The target was a bacterial STAS domain-containing protein, and the binder was an antibody Fv. The site consisted mostly of loops and was rich in acidic side chains.

Target sequence: MSHIERKDGVVTMKPGVDIVASQCVGLKKEFLEIINSGEKKISIDLSETEMIDSSGIGLLISIRNSLANNGGGEIELIHLSDDLRQLFKVMRLDNHFTIR

Starting design: VH: EVQLQESGPSLVKPSQTLSLTCSVTGDSISSRSWSWIRKFPGNKLEYMGYISSSGYTYYHPSLKSRISITRDTSKNQHYLQLSSVTTEDTATYYCANLSLEYWGEGTLVTVSA VL: DIVLTQSPATLSVTPGDSVSLSCRASQSVGRELHWYQQKSHESPRLLIKYVDERVSGIPSRFSGSGSGTDFTLSINSVETEDFGMYFCQQRKNKPRTFGGGTKLEIK

Here is the predicted structure of the unmutated complex.
């Protein structure tokens, strides 16, 4: 389901789905596997994601905290739609992620 | 790998509803967002709309009153319905994923009396 | 609606020539500009996403550049299989729109 690519010390993970409550358990498992494998930099490609609900936002924050607790650096979000960019800006979520 | 294939009638009469099916193989449709695009004679492309992985739809404003995009996850299929067609709806119709990286083969639909 | 204007409409070249195809947007699209190739009787094929990100499997002779409103697809040393239509597409604003295309043809 998710596509994972490793390049230049960064793991890019593309969920391929909206990040909503029904998807959060599966996505959490995938992200924790990446973190537990020792990867320190994660980029999340949102090019196939149109919606993130409150559960999805909580998941992303939880993953960021898990990465930091495992000695990792930053979580980067890439290829956001304008609607998602605006959501993150309004909710001040850009303090939790590097948004490109 | 994801493969997409459009199917449906090649000829539709004016005022009828155009109905097309996109069959997806390789990945579960319930996990992805899918688009419909059409190409008019003269090489003009129009993005018609999508259905997201969570079931949300977006439609081009000019089509909003006539278009419906739906899905059946048990069949790995999604569907385009375009009502009240005219000859101006004659085009090649494509299904694709949301980011338009994977495209179906396309199907020519002619609207003619 | 964001209008994408592609120029030239037709570009006649000899294999081995290097060419640049222009796409100009009526308002800024940031980096939400993508390039497609469509050969006769084929579906569109994504070449370059997000201005300059070449898709896996696309030959390195294809490259993209630009920002905001002004974008270029470059083909270094055109090969015979490169002839066909080229379209730009934006996803910045809805409706998502395509350019009118540039036909690359053999001289």
């Amino acid at each position: 389901m998710s596509h994972i690519e490793r390049k230049d010390g960064v793991v890019t993970m593309k969920p391929g789905v909206d990040i909503v409550a029904s998807q959060c358990v599966g996505l959490k498992k995938e992200f924790l596997e990446i973190i537990n494998s020792g990867e320190k930099k994660i980029s999340i490609d949102l090019s196939e994601t149109e919606m993130i609900d409150s559960s999805g936002i909580g998941l992303l924050i939880s993953i960021r905290n898990s990465l930091a607790n495992n000695g990792g650096g930053e979580i980067e979000l890439i290829h956001l739609s304008d609607d998602l960019r605006q959501l993150f800006k309004v909710m001040r979520l850009d303090n939790h992620f590097t948004i490109r | 790998e994801v493969q997409l294939q459009e199917s449906g009638p090649s000829l539709v009469k004016p005022s009828q509803t155009l109905s097309l099916t996109c069959s997806v193989t390789g990945d579960s449709i319930s996990s992805r967002s899918w688009s419909w695009i059409r190409k008019f004679p003269g090489n003009k492309l129009e993005y018609m709309g999508y259905i997201s992985s969570s079931g949300y739809t977006y439609y081009h404003p000019s089509l909003k009153s006539r278009i419906s995009i739906t899905r059946d996850t048990s069949k790995n299929q999604h569907y385009l319905q375009l009502s009240s067609v005219t000859t101006e709806d004659t085009a090649t119709y494509y299904c694709a994923n949301l980011s338009l990286e994977y495209w179906g083969e396309g199907t020519l639909v002619t609207v003619s009396a | 609606d964001i209008v994408l204007t592609q120029s030239p409409a037709t570009l006649s070249v000899t294999p081995g020539d290097s060419v640049s195809l222009s796409c100009r947007a009526s308002q800024s699209v940031g980096r939400e500009l993508h390039w497609y190739q469509q050969k006769s009787h084929e579906s569109p094929r994504l070449l370059i996403k997000y201005v300059d990100e070449r898709v896996s499997g696309i030959p390195s002779r294809f490259s993209g550049s630009g920002s905001g409103t002004d974008f270029t697809l470059s083909i270094n040393s055109v090969e015979t299989e490169d002839f066909g239509m080229y379209f730009c597409q934006q996803r910045k604003n809805k409706p998502r729109t395509f350019g009118g295309g540039t036909k690359l043809e053999i001289k």

All structures and effects described here were computed from predicted complexes and judged at the interface, not measured. Residues are numbered sequentially along each chain, not by an antibody convention. Binder residues are labelled heavy or light, and the rest belong to the target.

In the starting design, heavy Ser52, Ser53 and Ser54 of CDR-H2 hydrogen-bonded to Asp18, while heavy Asn97 and Ser99 of CDR-H3 did the same to Glu48. Heavy Tyr50 and light Arg96 engaged Glu50. Light Tyr50 and Glu53 met His79, and light Lys92 and Lys94 formed salt bridges with Asp82 and Asp83, respectively. Each variant was made from the best design so far, the incumbent, and compared with it.

The swap light E32D, in CDR-L1, ranked better and became the incumbent. The glutamate had only grazed Leu80, and the shorter aspartate kept no consistent contact. The gains appeared in CDR-H1: heavy Ser31 hydrogen-bonded to Glu48, and heavy Arg32 lay against Val17 and made a backbone hydrogen bond with Gly16. Drawing a negative charge back from an acidic surface may have let the Fv settle differently.

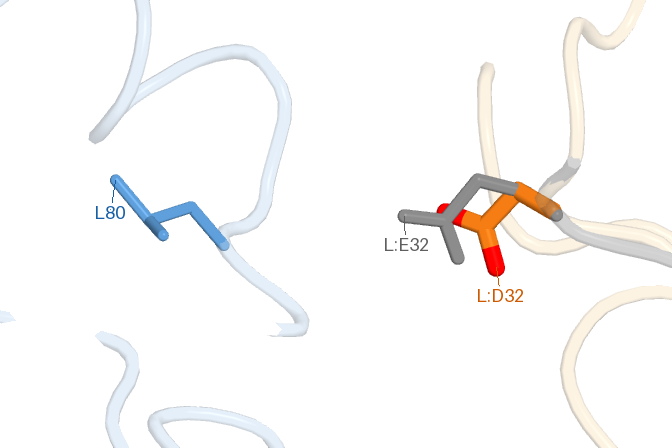
Light E32D is shown near Leu80, with the old side chain gray, the new one orange and target residues blue. Dashes in these pictures mark polar contacts in a single prediction; the discussion ignores those that don't recur across predictions.

Heavy S54Y, in CDR-H2, ranked far worse. The serine had hydrogen-bonded to Asp18 through both backbone and side chain. Tyrosine rested against Asp18 and Met51 but made neither bond. Heavy Arg32 reached the backbone of Met1, while the newly gained CDR-H1 contacts disappeared. The ring's surface was apparently a poor substitute for close polar pairing.

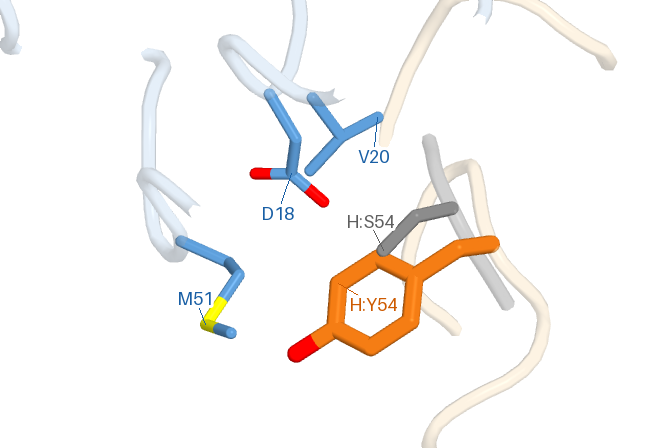
Heavy S54Y is shown with Asp18, Val20 and Met51.

With heavy S53R, the design ranked much lower. The serine had touched Val17 and bonded to the backbone and side chain of Asp18. The variant could not be placed reliably on the target, so its contacts were unknown. Arginine may have been too large here, despite its complementary charge.

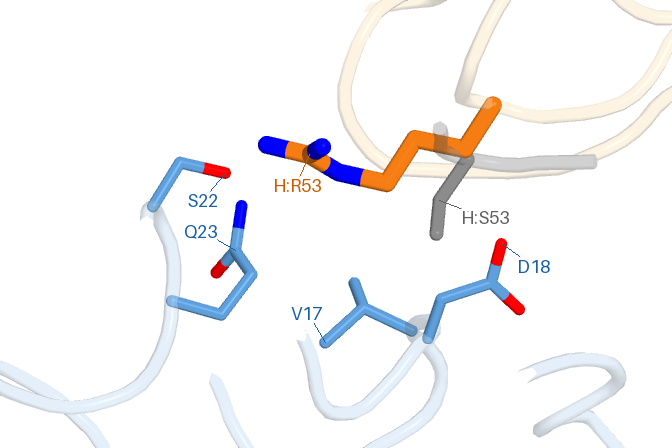
Heavy S53R is shown with Val17, Asp18, Ser22 and Gln23.

Heavy S54G also ranked far below the incumbent. Glycine only brushed Asp18, losing both of the serine's hydrogen bonds, and heavy Arg32 lost its bond to Gly16. Since both a larger and a smaller residue fared badly, the serine's specific bonding probably mattered.

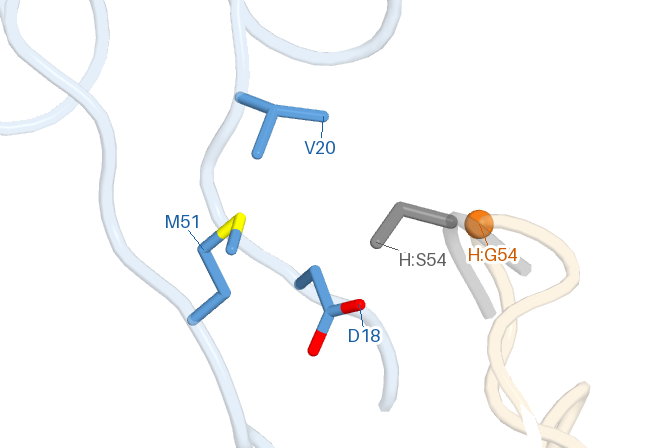
Heavy S54G is shown with Asp18, Val20 and Met51.

The pair heavy S31K and heavy S53I ranked far worse. It replaced one serine bonded to Glu48 and another bonded to Asp18 with bulkier residues, and no dependable binding arrangement emerged. Crowding was plausible, but the two swaps could not be separated.

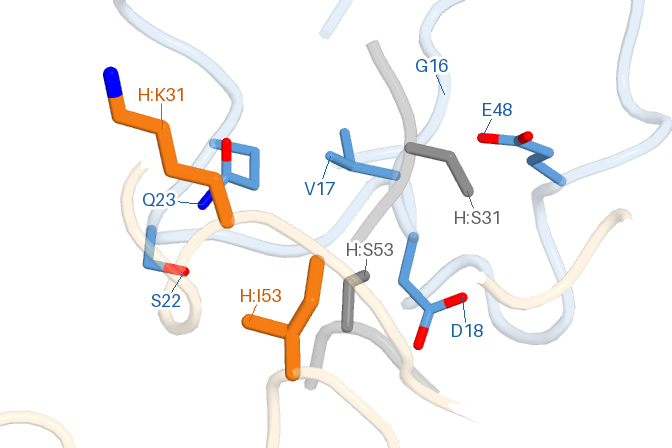
Heavy S31K and S53I are shown with Gly16, Val17, Asp18, Ser22, Gln23 and Glu48.

Light E53F, in CDR-L2, ranked much lower. The glutamate had hydrogen-bonded to His79, whereas phenylalanine, lacking a polar group, found no lasting partner. The CDR-H1 contacts with Glu48, Gly16 and Val17 vanished too, suggesting that this bond helped orient the whole Fv.

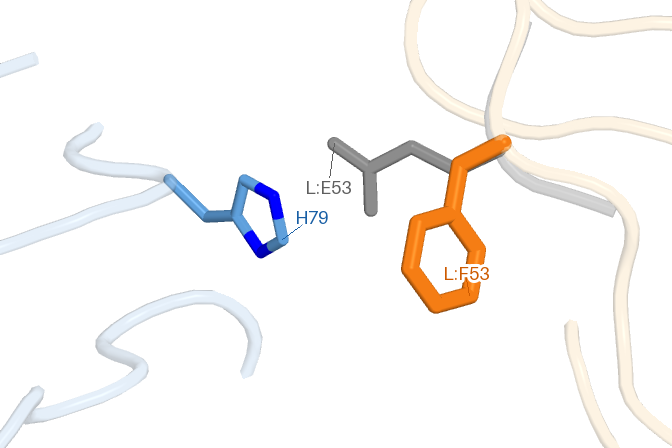
Light E53F is shown with His79.

A variant carrying light Y50T ranked far worse. The tyrosine had lain against His79, and threonine kept that contact and added a hydrogen bond. The same CDR-H1 contacts were nevertheless lost. The broad ring may have supported the binding orientation in a way that a small side chain could not.

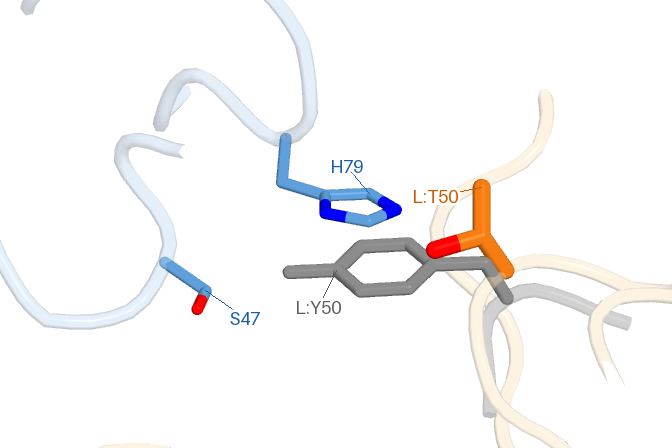
Light Y50T is shown with Ser47 and His79.

Together, heavy S31G and heavy S33K ranked far lower. Glycine gave up the serine's hydrogen bond to Glu48. At heavy position 33, where serine had scarcely reached Glu48, lysine formed a salt bridge with Asp18, bonded to the Glu48 backbone and touched Glu50.

The binder shifted, however. Heavy Asp27 and Arg32 found backbone partners at Met1, and heavy Arg32 also at Pro15, while heavy Arg32, Tyr50 and Ser52 lost contacts with Gly16, Glu50 and Asp18, respectively. The new bonds apparently did not repay these losses, though neither swap could be singled out.

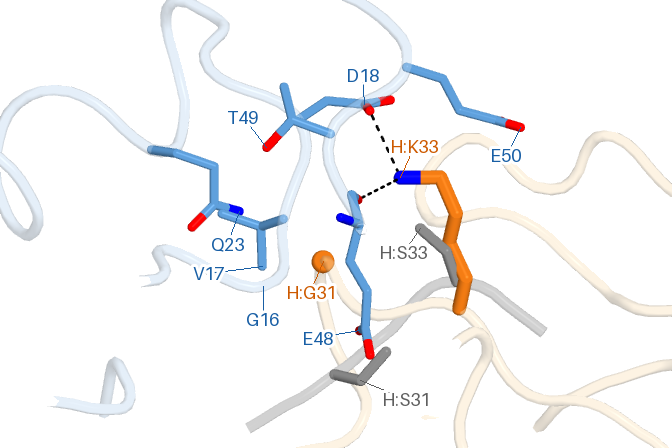
Heavy S31G and S33K are shown with Gly16, Val17, Asp18, Gln23, Glu48, Thr49 and Glu50.

Heavy I29R combined with heavy L98F ranked higher, and both were carried forward. In CDR-H1, arginine settled against Met1, which isoleucine had only skimmed. In CDR-H3, phenylalanine lay against Glu48 and Glu50 as leucine had, perhaps covering them more fully. The gain came despite the loss of the light Arg96 salt bridge to Glu50 and one heavy Ser53 bond to Asp18. Neither swap could be credited alone.

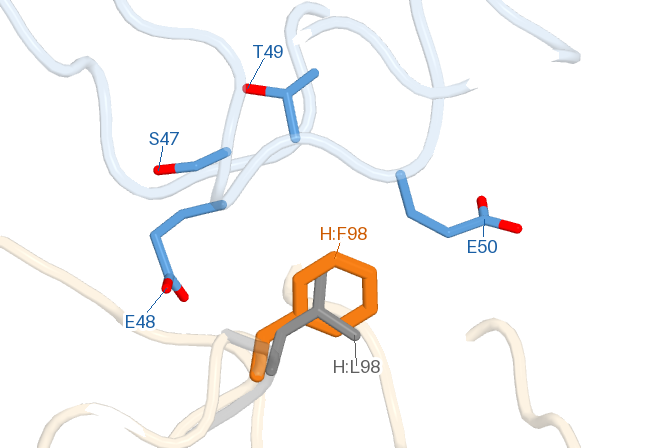
Heavy L98F is shown with Ser47, Glu48, Thr49 and Glu50.

Heavy S30L with light Y50L ranked far worse. The serine had touched His3, and the tyrosine Ser47 and His79. With the two leucines, the binder's placement was too uncertain to interpret. Losing the ring may have contributed, as with threonine, but this variant did not isolate it.

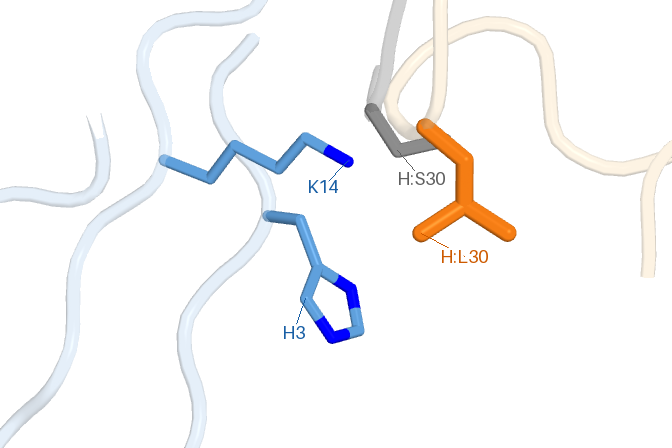
Heavy S30L is shown with His3 and Lys14.

Heavy R29V ranked worse. The shorter valine did not maintain the arginine's contact with Met1. Heavy Ser31 sat less closely against Glu48, and heavy Arg32 lost its bond to Gly16, although light Lys94 gained a salt bridge with Glu50. In this background, the long side chain may have helped steady CDR-H1.

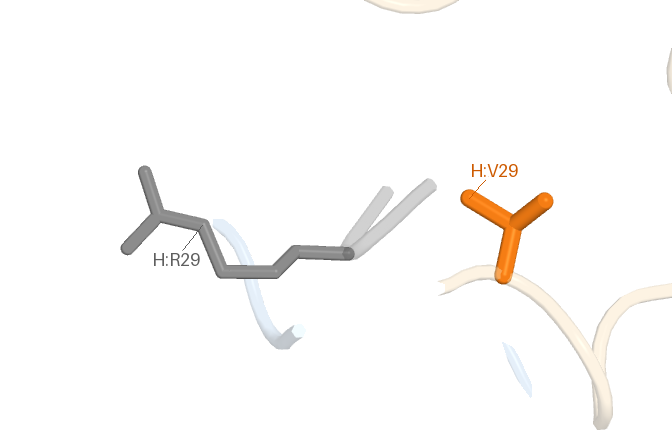
Heavy R29V is shown with the old binder overlaid on the new pose and no target residue near enough to draw.

The swap heavy Y56R, in CDR-H2, ranked better and was retained. The tyrosine had rested against Glu50. Arginine kept that contact, reached Met51 and formed a salt bridge with Glu50, which had earlier lost light Arg96 as a partner. Its long stem and charged tip seemed well suited to a methionine beside a glutamate.

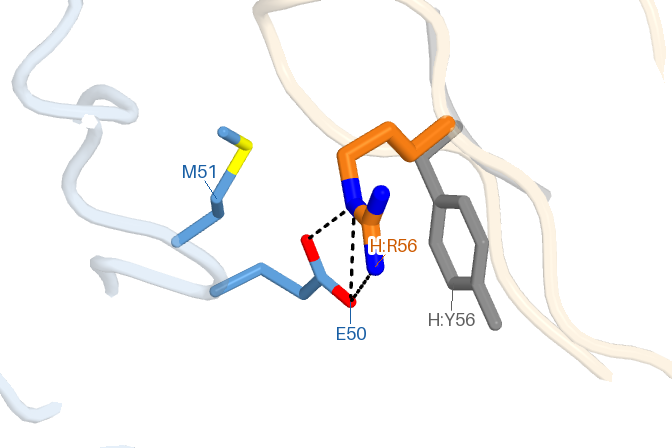
Heavy Y56R is shown with Glu50 and Met51.

Repeated on this new incumbent, heavy R29V ranked about the same and was not kept. The contact with Met1 again lapsed, as did those of heavy Ser31 with Glu48 and heavy Arg32 with Gly16. This time heavy Arg32 bonded to the Met1 backbone and heavy Ser53 regained its bond to Asp18, possibly compensating. The value of heavy Arg29 thus appeared to depend on context.

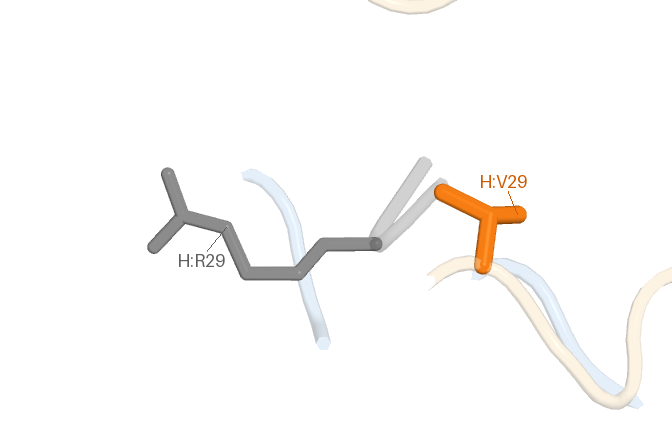
Heavy R29V is shown with the previous binder superimposed on the new pose, without any target residue in drawing range.

Heavy S30N left the ranking essentially unchanged, and the serine stayed. It had lightly touched His3, Lys14, Gly16 and Glu48. Asparagine sat more firmly against His3, while heavy Ser31 eased away from Glu48, and these small changes may have cancelled.

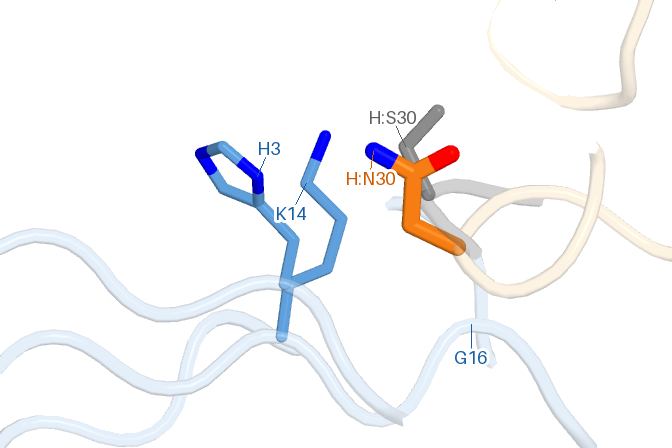
Heavy S30N is shown with His3, Lys14 and Gly16.

Heavy F98R ranked far lower. Arginine preserved the phenylalanine's contacts with Glu48 and Glu50, hydrogen-bonded to Glu48 and the Ser47 backbone, and formed a salt bridge with Glu50. Light Lys94 also paired with Glu50, but heavy Arg56 lost its hold on that residue. The positive charges probably competed for one carboxylate, and burying another charge may have been costly.

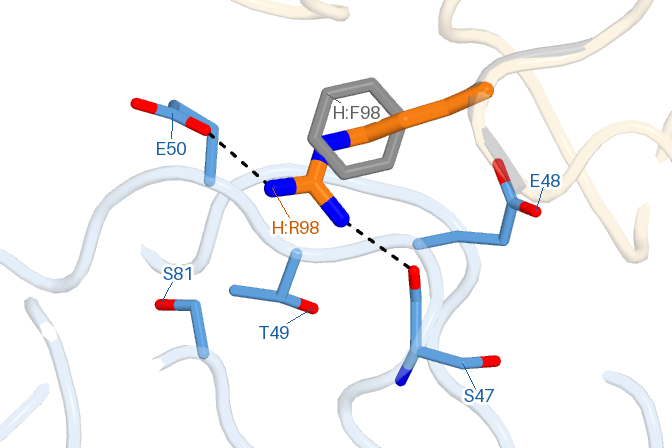
Heavy F98R is shown with Ser47, Glu48, Thr49, Glu50 and Ser81.

The best design carried light E32D with heavy I29R, L98F and Y56R. It ranked far better than the starting design, and its interface was predicted with confidence.

Final design: VH: EVQLQESGPSLVKPSQTLSLTCSVTGDSRSSRSWSWIRKFPGNKLEYMGYISSSGRTYYHPSLKSRISITRDTSKNQHYLQLSSVTTEDTATYYCANFSLEYWGEGTLVTVSA VL: DIVLTQSPATLSVTPGDSVSLSCRASQSVGRDLHWYQQKSHESPRLLIKYVDERVSGIPSRFSGSGSGTDFTLSINSVETEDFGMYFCQQRKNKPRTFGGGTKLEIK

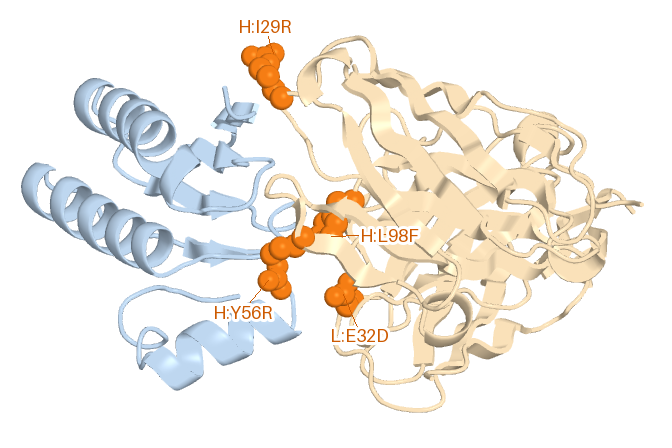
The whole final complex is shown with the target pale blue, the binder pale orange and side chains that differ from the start as orange spheres.

Overall, the predictions favored small hydrogen-bonding residues around Asp18, particularly serines at heavy 53 and 54. Glu48 was held by neutral polar residues at heavy 31, 97 and 99, alongside a hydrophobic residue at heavy 98. Glu50 was best served by heavy Tyr50 and an arginine at heavy 56. His79 favored an aromatic ring at light 50 and a hydrogen-bonding glutamate at light 53, and aspartate was preferred to glutamate at light 32. The light-chain lysines facing Asp82 and Asp83 kept their salt bridges in the best design but were never varied, while heavy 29 and 30 tolerated some change.

The predictions disfavored bulky replacements for the serines at Asp18, loss of the hydroxyl at heavy 54, and adding positive charge simply because the site was acidic. New local bonds did not help when established contacts elsewhere were given up for them.